The target is small ribosomal subunit protein uS4, a component of the ribosome. The site combines a partly hydrophobic helical surface with neighbouring charged loops, and the binder is a 68-residue, two-helix miniprotein. All structures and binding outcomes here come from computation rather than experiment.

Target sequence: MGDPKRPKNQFKKPRRLWSSDQLMIDLQIVGTFGLRNKRELWKSQTELSRIRKQARTLLALPHEVRHGMETDLLSSLRRMGLVQESATLDDVLNLTIETLLERRLQSIVVRKGFAKTPWQARQAVVHGHITIHDRIVNIPGYLVKYDEEPEVSIRKNSSYKPPSLVTTKPTESPVEEVEEKPTLVK

Starting binder: GEEEKIAKLKKLFEIYEKYADYFERGYDRIYRETEDGEEYHERQEELDEEIMRFQRRMERTLKRIEAL

Co-folded model of the target and the binder:
Amino acid sequence: MGDPKRPKNQFKKPRRLWSSDQLMIDLQIVGTFGLRNKRELWKSQTELSRIRKQARTLLALPHEVRHGMETDLLSSLRRMGLVQESATLDDVLNLTIETLLERRLQSIVVRKGFAKTPWQARQAVVHGHITIHDRIVNIPGYLVKYDEEPEVSIRKNSSYKPPSLVTTKPTESPVEEVEEKPTLVK
Amino acid sequence: GEEEKIAKLKKLFEIYEKYADYFERGYDRIYRETEDGEEYHERQEELDEEIMRFQRRMERTLKRIEAL
């Protein structure tokens, strides 16, 4: 099958992206989780919105009708490690983007100590050094399920060496402009 | 003003994205080009330090913009 024609925008453009407070939060988030660009962040925000919409839709139904669907949604989110066993639909509405981003394989690799930075973790994943249940997963944004997390490990025959836990000495920071122009574009 | 803050933050986002691409390509280059295991580890540590310096510069810049 050929590729479908790509629309100009696959994601909804946020109408409120121009808030300085939101831009500051977004910049902090991308730096913390080692996201490559705004699109990666927006993709995660879109997924969170989808999940919250499911919860909102179920909350609008009568109790008699929603019980089975509510159980299915909450069970699915529990398997993803996003909510606790005692969670309700209200807890789903209160999910944060940080909770979702913590489930990325990239984030799990850093948390397990297999990489010092999210960027190193991203490289380790992309180059096939990370396995789940002894199978290579090379997608940094793969959302790791709760029962998969203990099985995340470095591939058995990999030459990858995780970082030492030796402290990185602070280096003298030169006074540099953050507004450095890109040299790759003319 | 709010408009000035937004303009500075949009520019900072562009800078972040270019550095993010630079760092990713840097790790890939080290992986491709470095044959010796000790040198490979050393070069990764150097790049990690560069990233940490960049992250601290980002934090300082964000605080400065917030104060506007």
């Amino acid at each position: 099958m050929g590729d479908p024609k790509r629309p100009k925008n696959q994601f909804k453009k946020p109408r409120r992206l121009w808030s300085s407070d939101q831009l500051m939060i977004d910049l902090q988030i991308v730096g913390t989780f080692g996201l490559r660009n705004k699109r990666e962040l927006w993709k995660s925000q879109t997924e969170l919105s989808r999940i919250r919409k499911q919860a909102r839709t179920l909350l609008a139904l009568p109790h008699e009708v929603r019980h089975g669907m509510e159980t299915d949604l909450l069970s699915s989110l529990r398997r993803m490690g996003l909510v606790q066993e005692s969670a309700t639909l209200d807890d789903v509405l209160n999910l944060t983007i940080e909770t979702l981003l913590e489930r990325r394989l990239q984030s799990i690799v850093v948390r397990k100590g297999f990489a010092k930075t999210p960027w190193q973790a991203r490289q380790a994943v992309v180059h096939g050094h990370i396995t789940i249940h002894d199978r290579i997963v090379n997608i940094p944004g793969y959302l790791v399920k709760y029962d998969e997390e203990p099985e995340v490990s470095i591939r058995k025959n990999s030459s990858y060496k995780p970082p030492s836990l030796v402290t990185t000495k602070p280096t003298e920071s030169p006074v540099e402009e953050v507004e450095e122009k890109p040299t790759l574009v003319k | 003003g709010e408009e000035e803050k937004i303009a500075k933050l949009k520019k900072l986002f562009e800078i972040y994205e270019k550095y993010a691409d630079y760092f990713e390509r840097g790790y890939d280059r080290i992986y491709r080009e470095t044959e010796d295991g000790e040198e490979y580890h050393e070069r990764q540590e150097e790049l990690d330090e560069e990233i940490m310096r960049f992250q601290r510069r980002m934090e300082r810049t964000l605080k400065r913009i917030e104060a506007l």

Each step is compared with the reference, meaning the best design so far.

## Step 1: position 13

The p.Phe13Tyr variant is predicted to engage the target far less strongly than the reference. Phe13, in the binder's first helix, sits against target Leu23, Asp26, Leu27, Val30 and Lys38. The variant has no reliable pose, but this largely nonpolar pocket may lack room or a partner for the added hydroxyl.

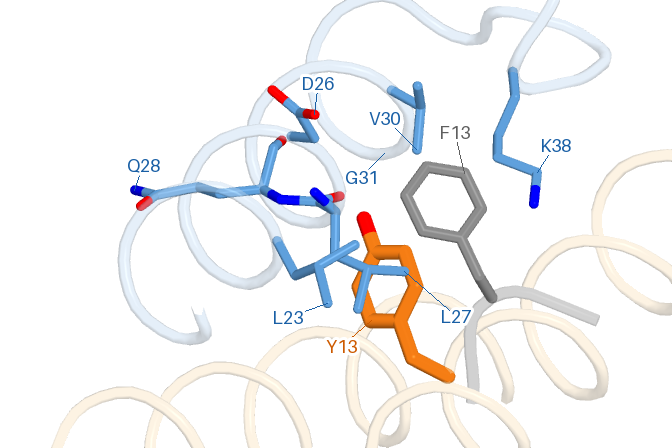
p.Phe13Tyr on the reference pose near target Leu23, Leu27 and Val30, with the old side chain gray, the new one orange and target residues blue. In every panel, a dashed line is a polar contact in that particular model; the text follows the consensus of the predictions, so the two can differ.

## Step 2: positions 20, 31 and 40

Together, p.Ala20Ile, p.Tyr31Thr and p.Tyr40Thr seem to strongly disfavor the modelled complex. In the reference, binder Ala20 touches target Arg36 and Trp119, Tyr31 rests on target His127, and Tyr40 has no stable partner. No dependable pose emerges, and the replacements' effects cannot be separated here.

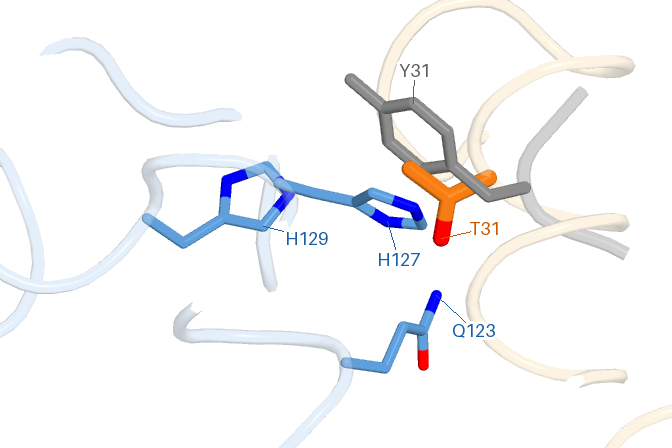
p.Tyr31Thr on the reference pose, with target Gln123, His127 and His129.

## Step 3: position 20

p.Ala20Ser is predicted to be beneficial for binding and becomes the reference. Serine keeps alanine's contact with target Trp119 and adds a hydrogen bond to it, plausibly supplying a polar partner with little extra bulk. The pose shifts, bringing binder Phe23 onto Trp119 and Ile51 onto target Thr117, while binder Asp21 loses its salt bridge to target Arg36.

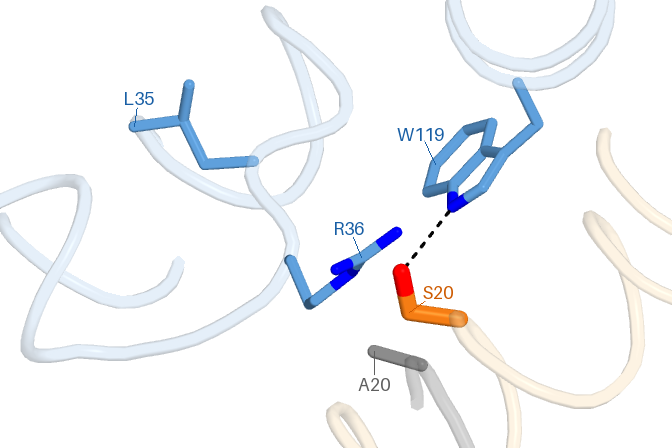
p.Ala20Ser beside target Leu35, Arg36 and Trp119.

## Step 4: positions 9, 48 and 55

Following p.Leu9Gly, p.Asp48Asn and p.Gln55Met, the target is expected to be bound better, and all three are carried forward. Glycine gives up most of leucine's packing against target Ser20, Leu23, Met24 and Leu27. In the second helix, Asn48 stays against target Lys116 and Thr117 and adds a hydrogen bond to Gln120. Met55 lies against target Gly31, where glutamine hydrogen-bonded to the backbone.

The pose shifts, and binder Glu45 gains a salt bridge to Lys116. The new contacts may outweigh the lost packing, but no single replacement can take the credit.

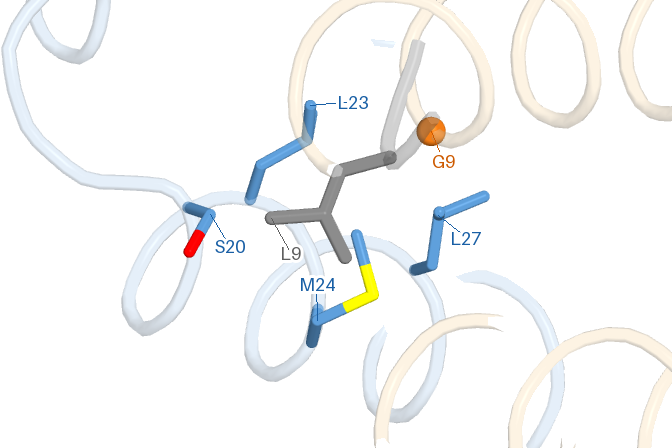
p.Leu9Gly facing target Ser20, Leu23, Met24 and Leu27.

## Step 5: position 45

Consider p.Glu45Tyr, which worsens predicted binding. Binder Glu45 pairs with target Lys116, touches Pro163 and hydrogen-bonds to the Ser164 backbone. Tyrosine instead rests on target Pro170 in a shifted pose, apparently a poor trade for the carboxylate's polar contacts.

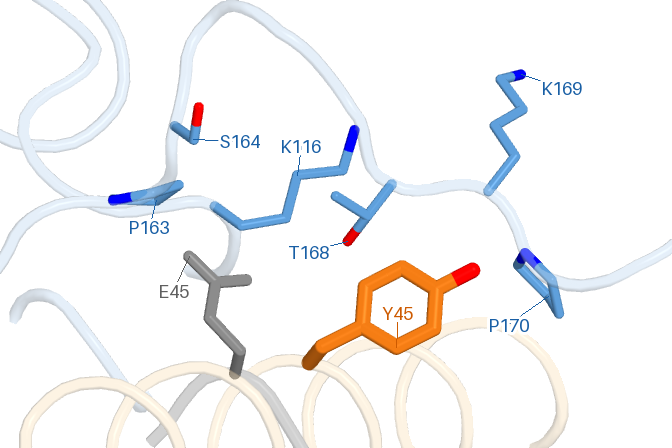
p.Glu45Tyr among target Lys116, Pro163, Ser164 and Pro170.

## Step 6: positions 2, 24 and 65

With p.Glu2Ala, p.Glu24His and p.Ile65Asp, computed binding worsens sharply. The binder adopts a different pose, losing Glu2's hydrogen bonds to target Ser20 and Ile65's packing on target Met24. His24 lies against target Arg36 and Trp119, without glutamate's salt bridge to Arg36. Any of these losses could contribute.

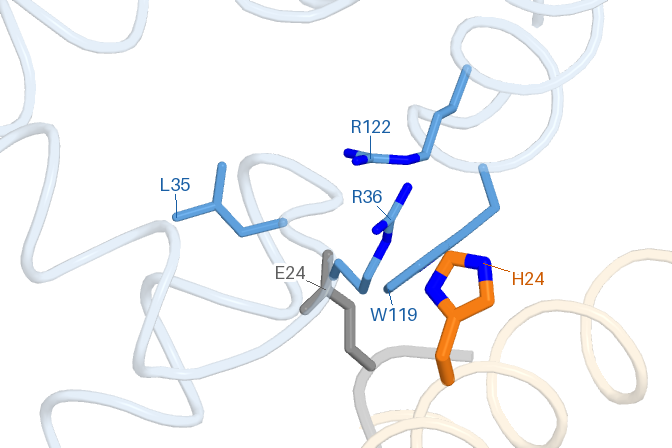
p.Glu24His near target Arg36, Trp119 and Arg122, with the old binder overlaid on the new pose.

## Step 7: position 58

The p.Met58Gln variant is predicted to engage the target much more weakly than the reference. Binder Met58 only grazes target Leu27, and glutamine has no lasting contact, so contacts hardly explain the drop. The pose changes, perhaps because a nonpolar residue here supports the binder's own helix packing.

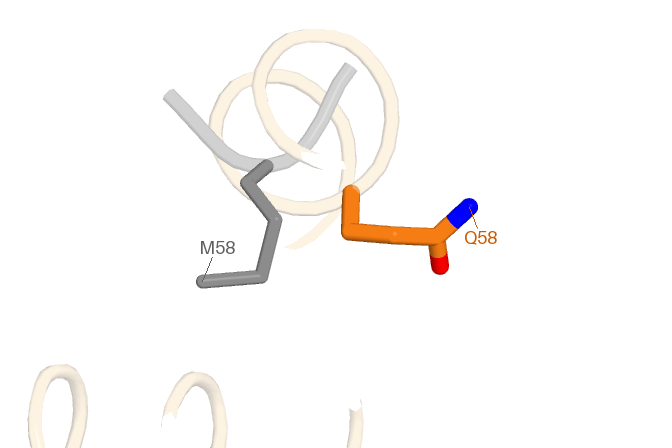
p.Met58Gln with the old binder overlaid on the new pose and no target residue close enough to draw.

## Step 8: position 19

p.Tyr19Trp seems to leave modelled complex formation about unchanged, so the reference stays. Binder Tyr19 brushes the target's tail from Val178 to Lys181, while tryptophan finds no regular partner. That light contact probably contributes little.

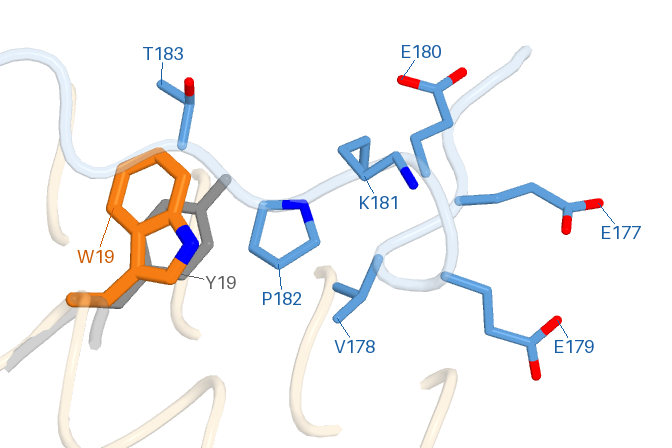
p.Tyr19Trp alongside target Glu177 to Thr183.

## Step 9: position 18

p.Lys18Arg is predicted to be roughly neutral for binding and is not kept. Binder Lys18 only skims target Glu180. Arginine retains the charge but makes no persistent contact, suggesting a peripheral position.

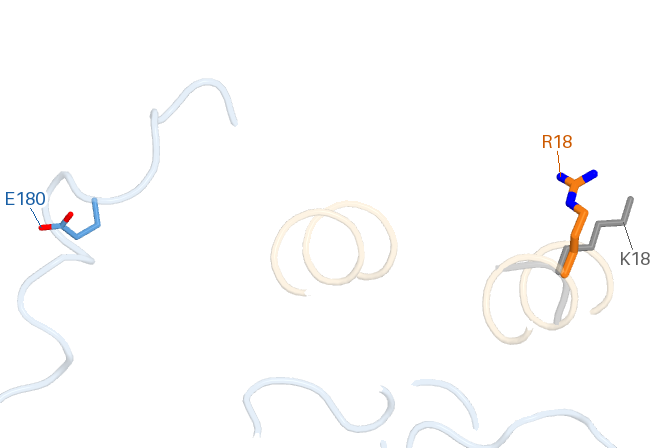
p.Lys18Arg near target Glu180.

## Step 10: position 24

After p.Glu24Asp, the target is expected to be bound better, making this the new reference. Binder Glu24 forms a salt bridge with target Arg36, whereas aspartate pairs with target Arg122 and hydrogen-bonds to Gln123. The shorter side chain seems to place the same charge where it can engage that helix more fully.

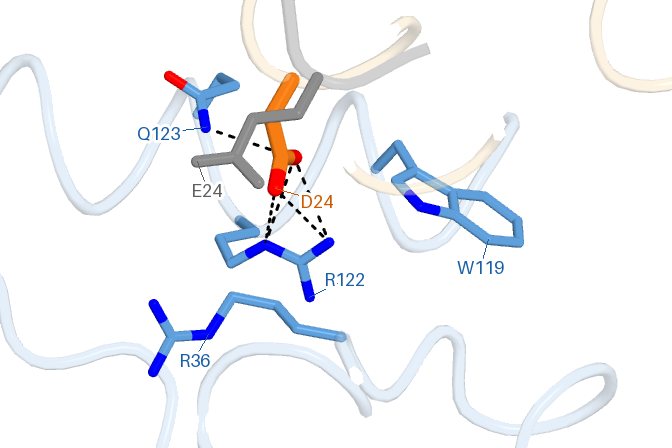
p.Glu24Asp with target Arg36, Trp119, Arg122 and Gln123.

## Step 11: position 45

Take p.Glu45Tyr on the updated reference, where it lowers predicted binding. Tyrosine now touches target Lys169 and again gives up glutamate's contacts with Lys116, Pro163 and Ser164. Binder Asp24 also loses its bond to target Gln123, although Asp21 regains target Arg36. The repeated result suggests that the acidic group at 45 matters.

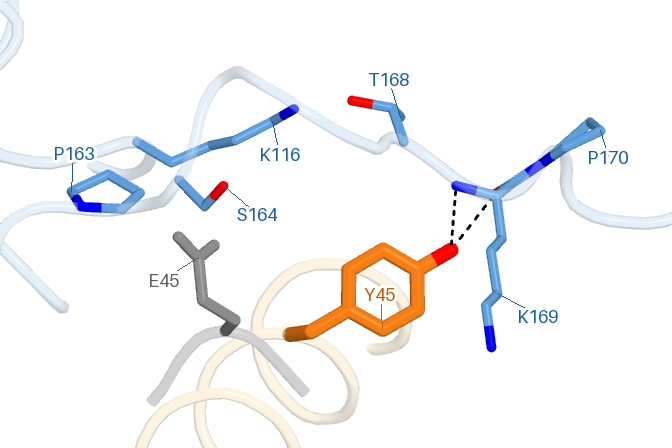
p.Glu45Tyr with target Lys116, Pro163, Ser164 and Lys169.

## Step 12: position 59

With p.Glu59Phe, computed binding roughly holds, and the reference stays. Binder Glu59 has no consistent partner, while phenylalanine reaches target Gln28 and Gly31. Binder Ile15 and Tyr19 meanwhile lose contacts with the target's tail, which may offset the new packing.

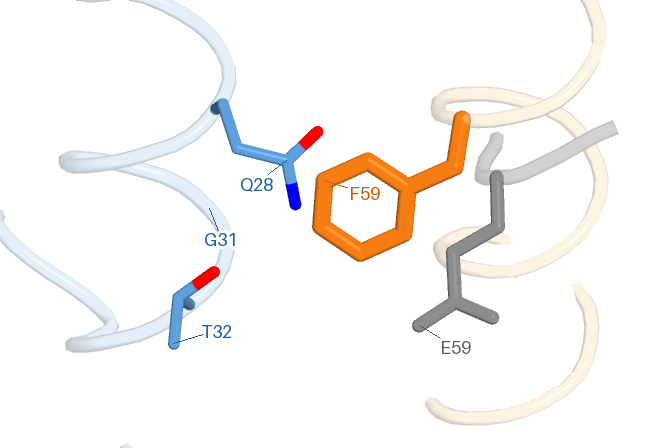
p.Glu59Phe beside target Gln28, Gly31 and Thr32.

## Step 13: position 31

The p.Tyr31Thr variant is predicted to engage the target less strongly than the reference. Binder Tyr31 lies against target His127, which threonine seems too short to reach. The tail contacts of Ile15 and Tyr19 also disappear. This replacement may therefore account for part of the loss in step 2.

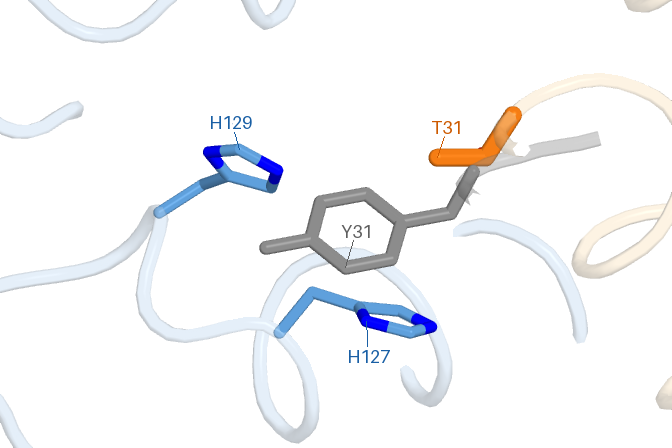
p.Tyr31Thr near target His127 and His129.

## Step 14: position 54

p.Phe54Tyr seems to heavily disfavor the modelled complex. Binder Phe54, in the second helix, contacts target Val178, and the variant yields no trustworthy pose. Burying a hydroxyl there may be costly, either against the target or within the binder.

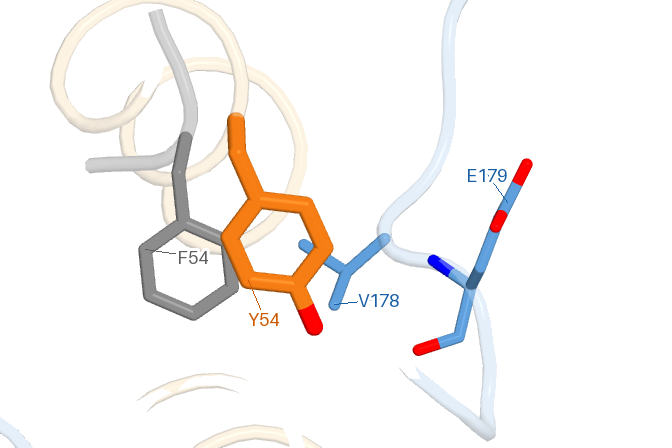
p.Phe54Tyr on the reference pose, with target Val178 and Glu179.

## Step 15: positions 12, 18 and 45

Combining p.Leu12Met, p.Lys18Phe and p.Glu45Leu is predicted to be highly detrimental to binding. In the reference, binder Leu12 nestles against target Leu27 and Val178, Lys18 grazes the tail, and Glu45 pairs with target Lys116. The variant's pose is uncertain. Removing the acid fits the tyrosine results at 45, but the other replacements could contribute too.

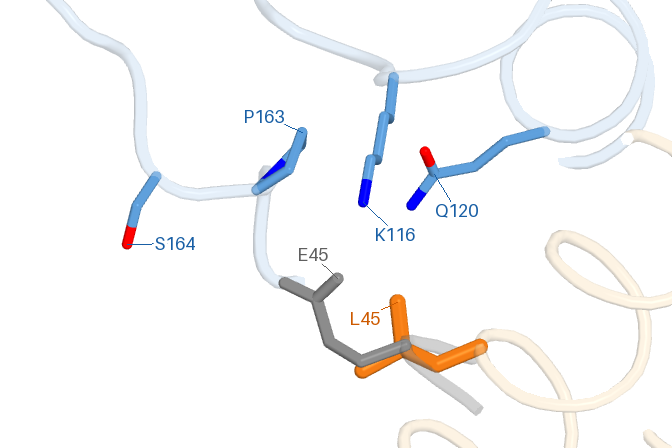
p.Glu45Leu with target Lys116, Gln120, Pro163 and Ser164.

## Step 16: positions 10, 20 and 48

Following p.Lys10Glu, p.Ser20Lys and p.Asn48Asp, the target is expected to be bound far worse. In the reference, binder Lys10 lightly contacts target Trp18 and Leu23, while binder Ser20 and Asn48 hydrogen-bond to target Trp119 and Gln120, respectively. No reliable pose results. A long, positive lysine may fit poorly near target Arg36 and Arg122, though its effect is not isolated.

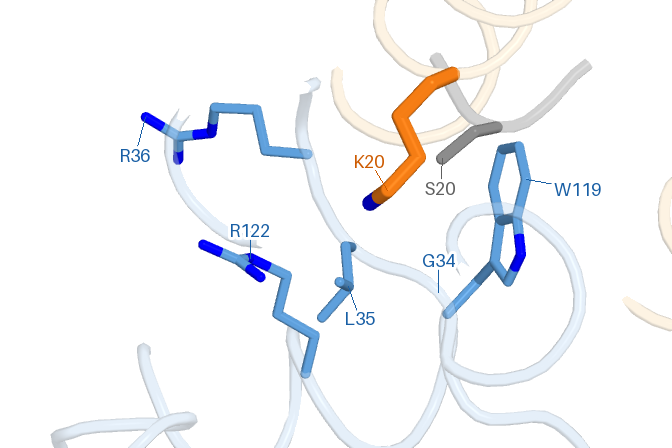
p.Ser20Lys among target Leu35, Arg36, Trp119 and Arg122.

## The resulting design

The best design comes from step 10 and carries p.Leu9Gly, p.Ala20Ser, p.Glu24Asp, p.Asp48Asn and p.Gln55Met. Its interface is confidently modelled, and its predicted binding is far better than the starting binder's.

Final binder: GEEEKIAKGKKLFEIYEKYSDYFDRGYDRIYRETEDGEEYHERQEELNEEIMRFMRRMERTLKRIEAL

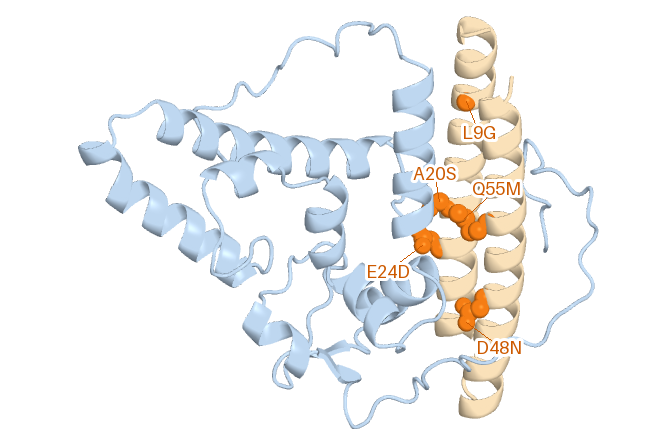
The final complex, with the target pale blue, the binder pale orange and side chains that differ from the start as orange spheres.

## What this target wants

The predictions favor phenylalanine at binder position 13, against target Leu23, Leu27 and Val30, and at 54, against Val178. They also favor methionine over glutamine at 58. Along the target helix bearing Trp119, they prefer a small hydrogen-bonding serine at binder position 20, a short acid at 24 for Arg122 and Gln123, and tyrosine at 31 for His127. Glutamate at 45 suits target Lys116 and the Ser164 backbone.

Gly9, Asn48 and Met55 in the binder are supported only as a group. Binder Tyr16 and Glu17 hydrogen-bond to the target backbone but remain untested, while 18, 19 and 59 each tolerate a replacement without predicted gain.

The models argue against adding hydroxyls to the rings at 13 and 54, removing the charge at 45, or shrinking the ring at 31. Bulky residues at 20 also look risky, though they appear only alongside other replacements.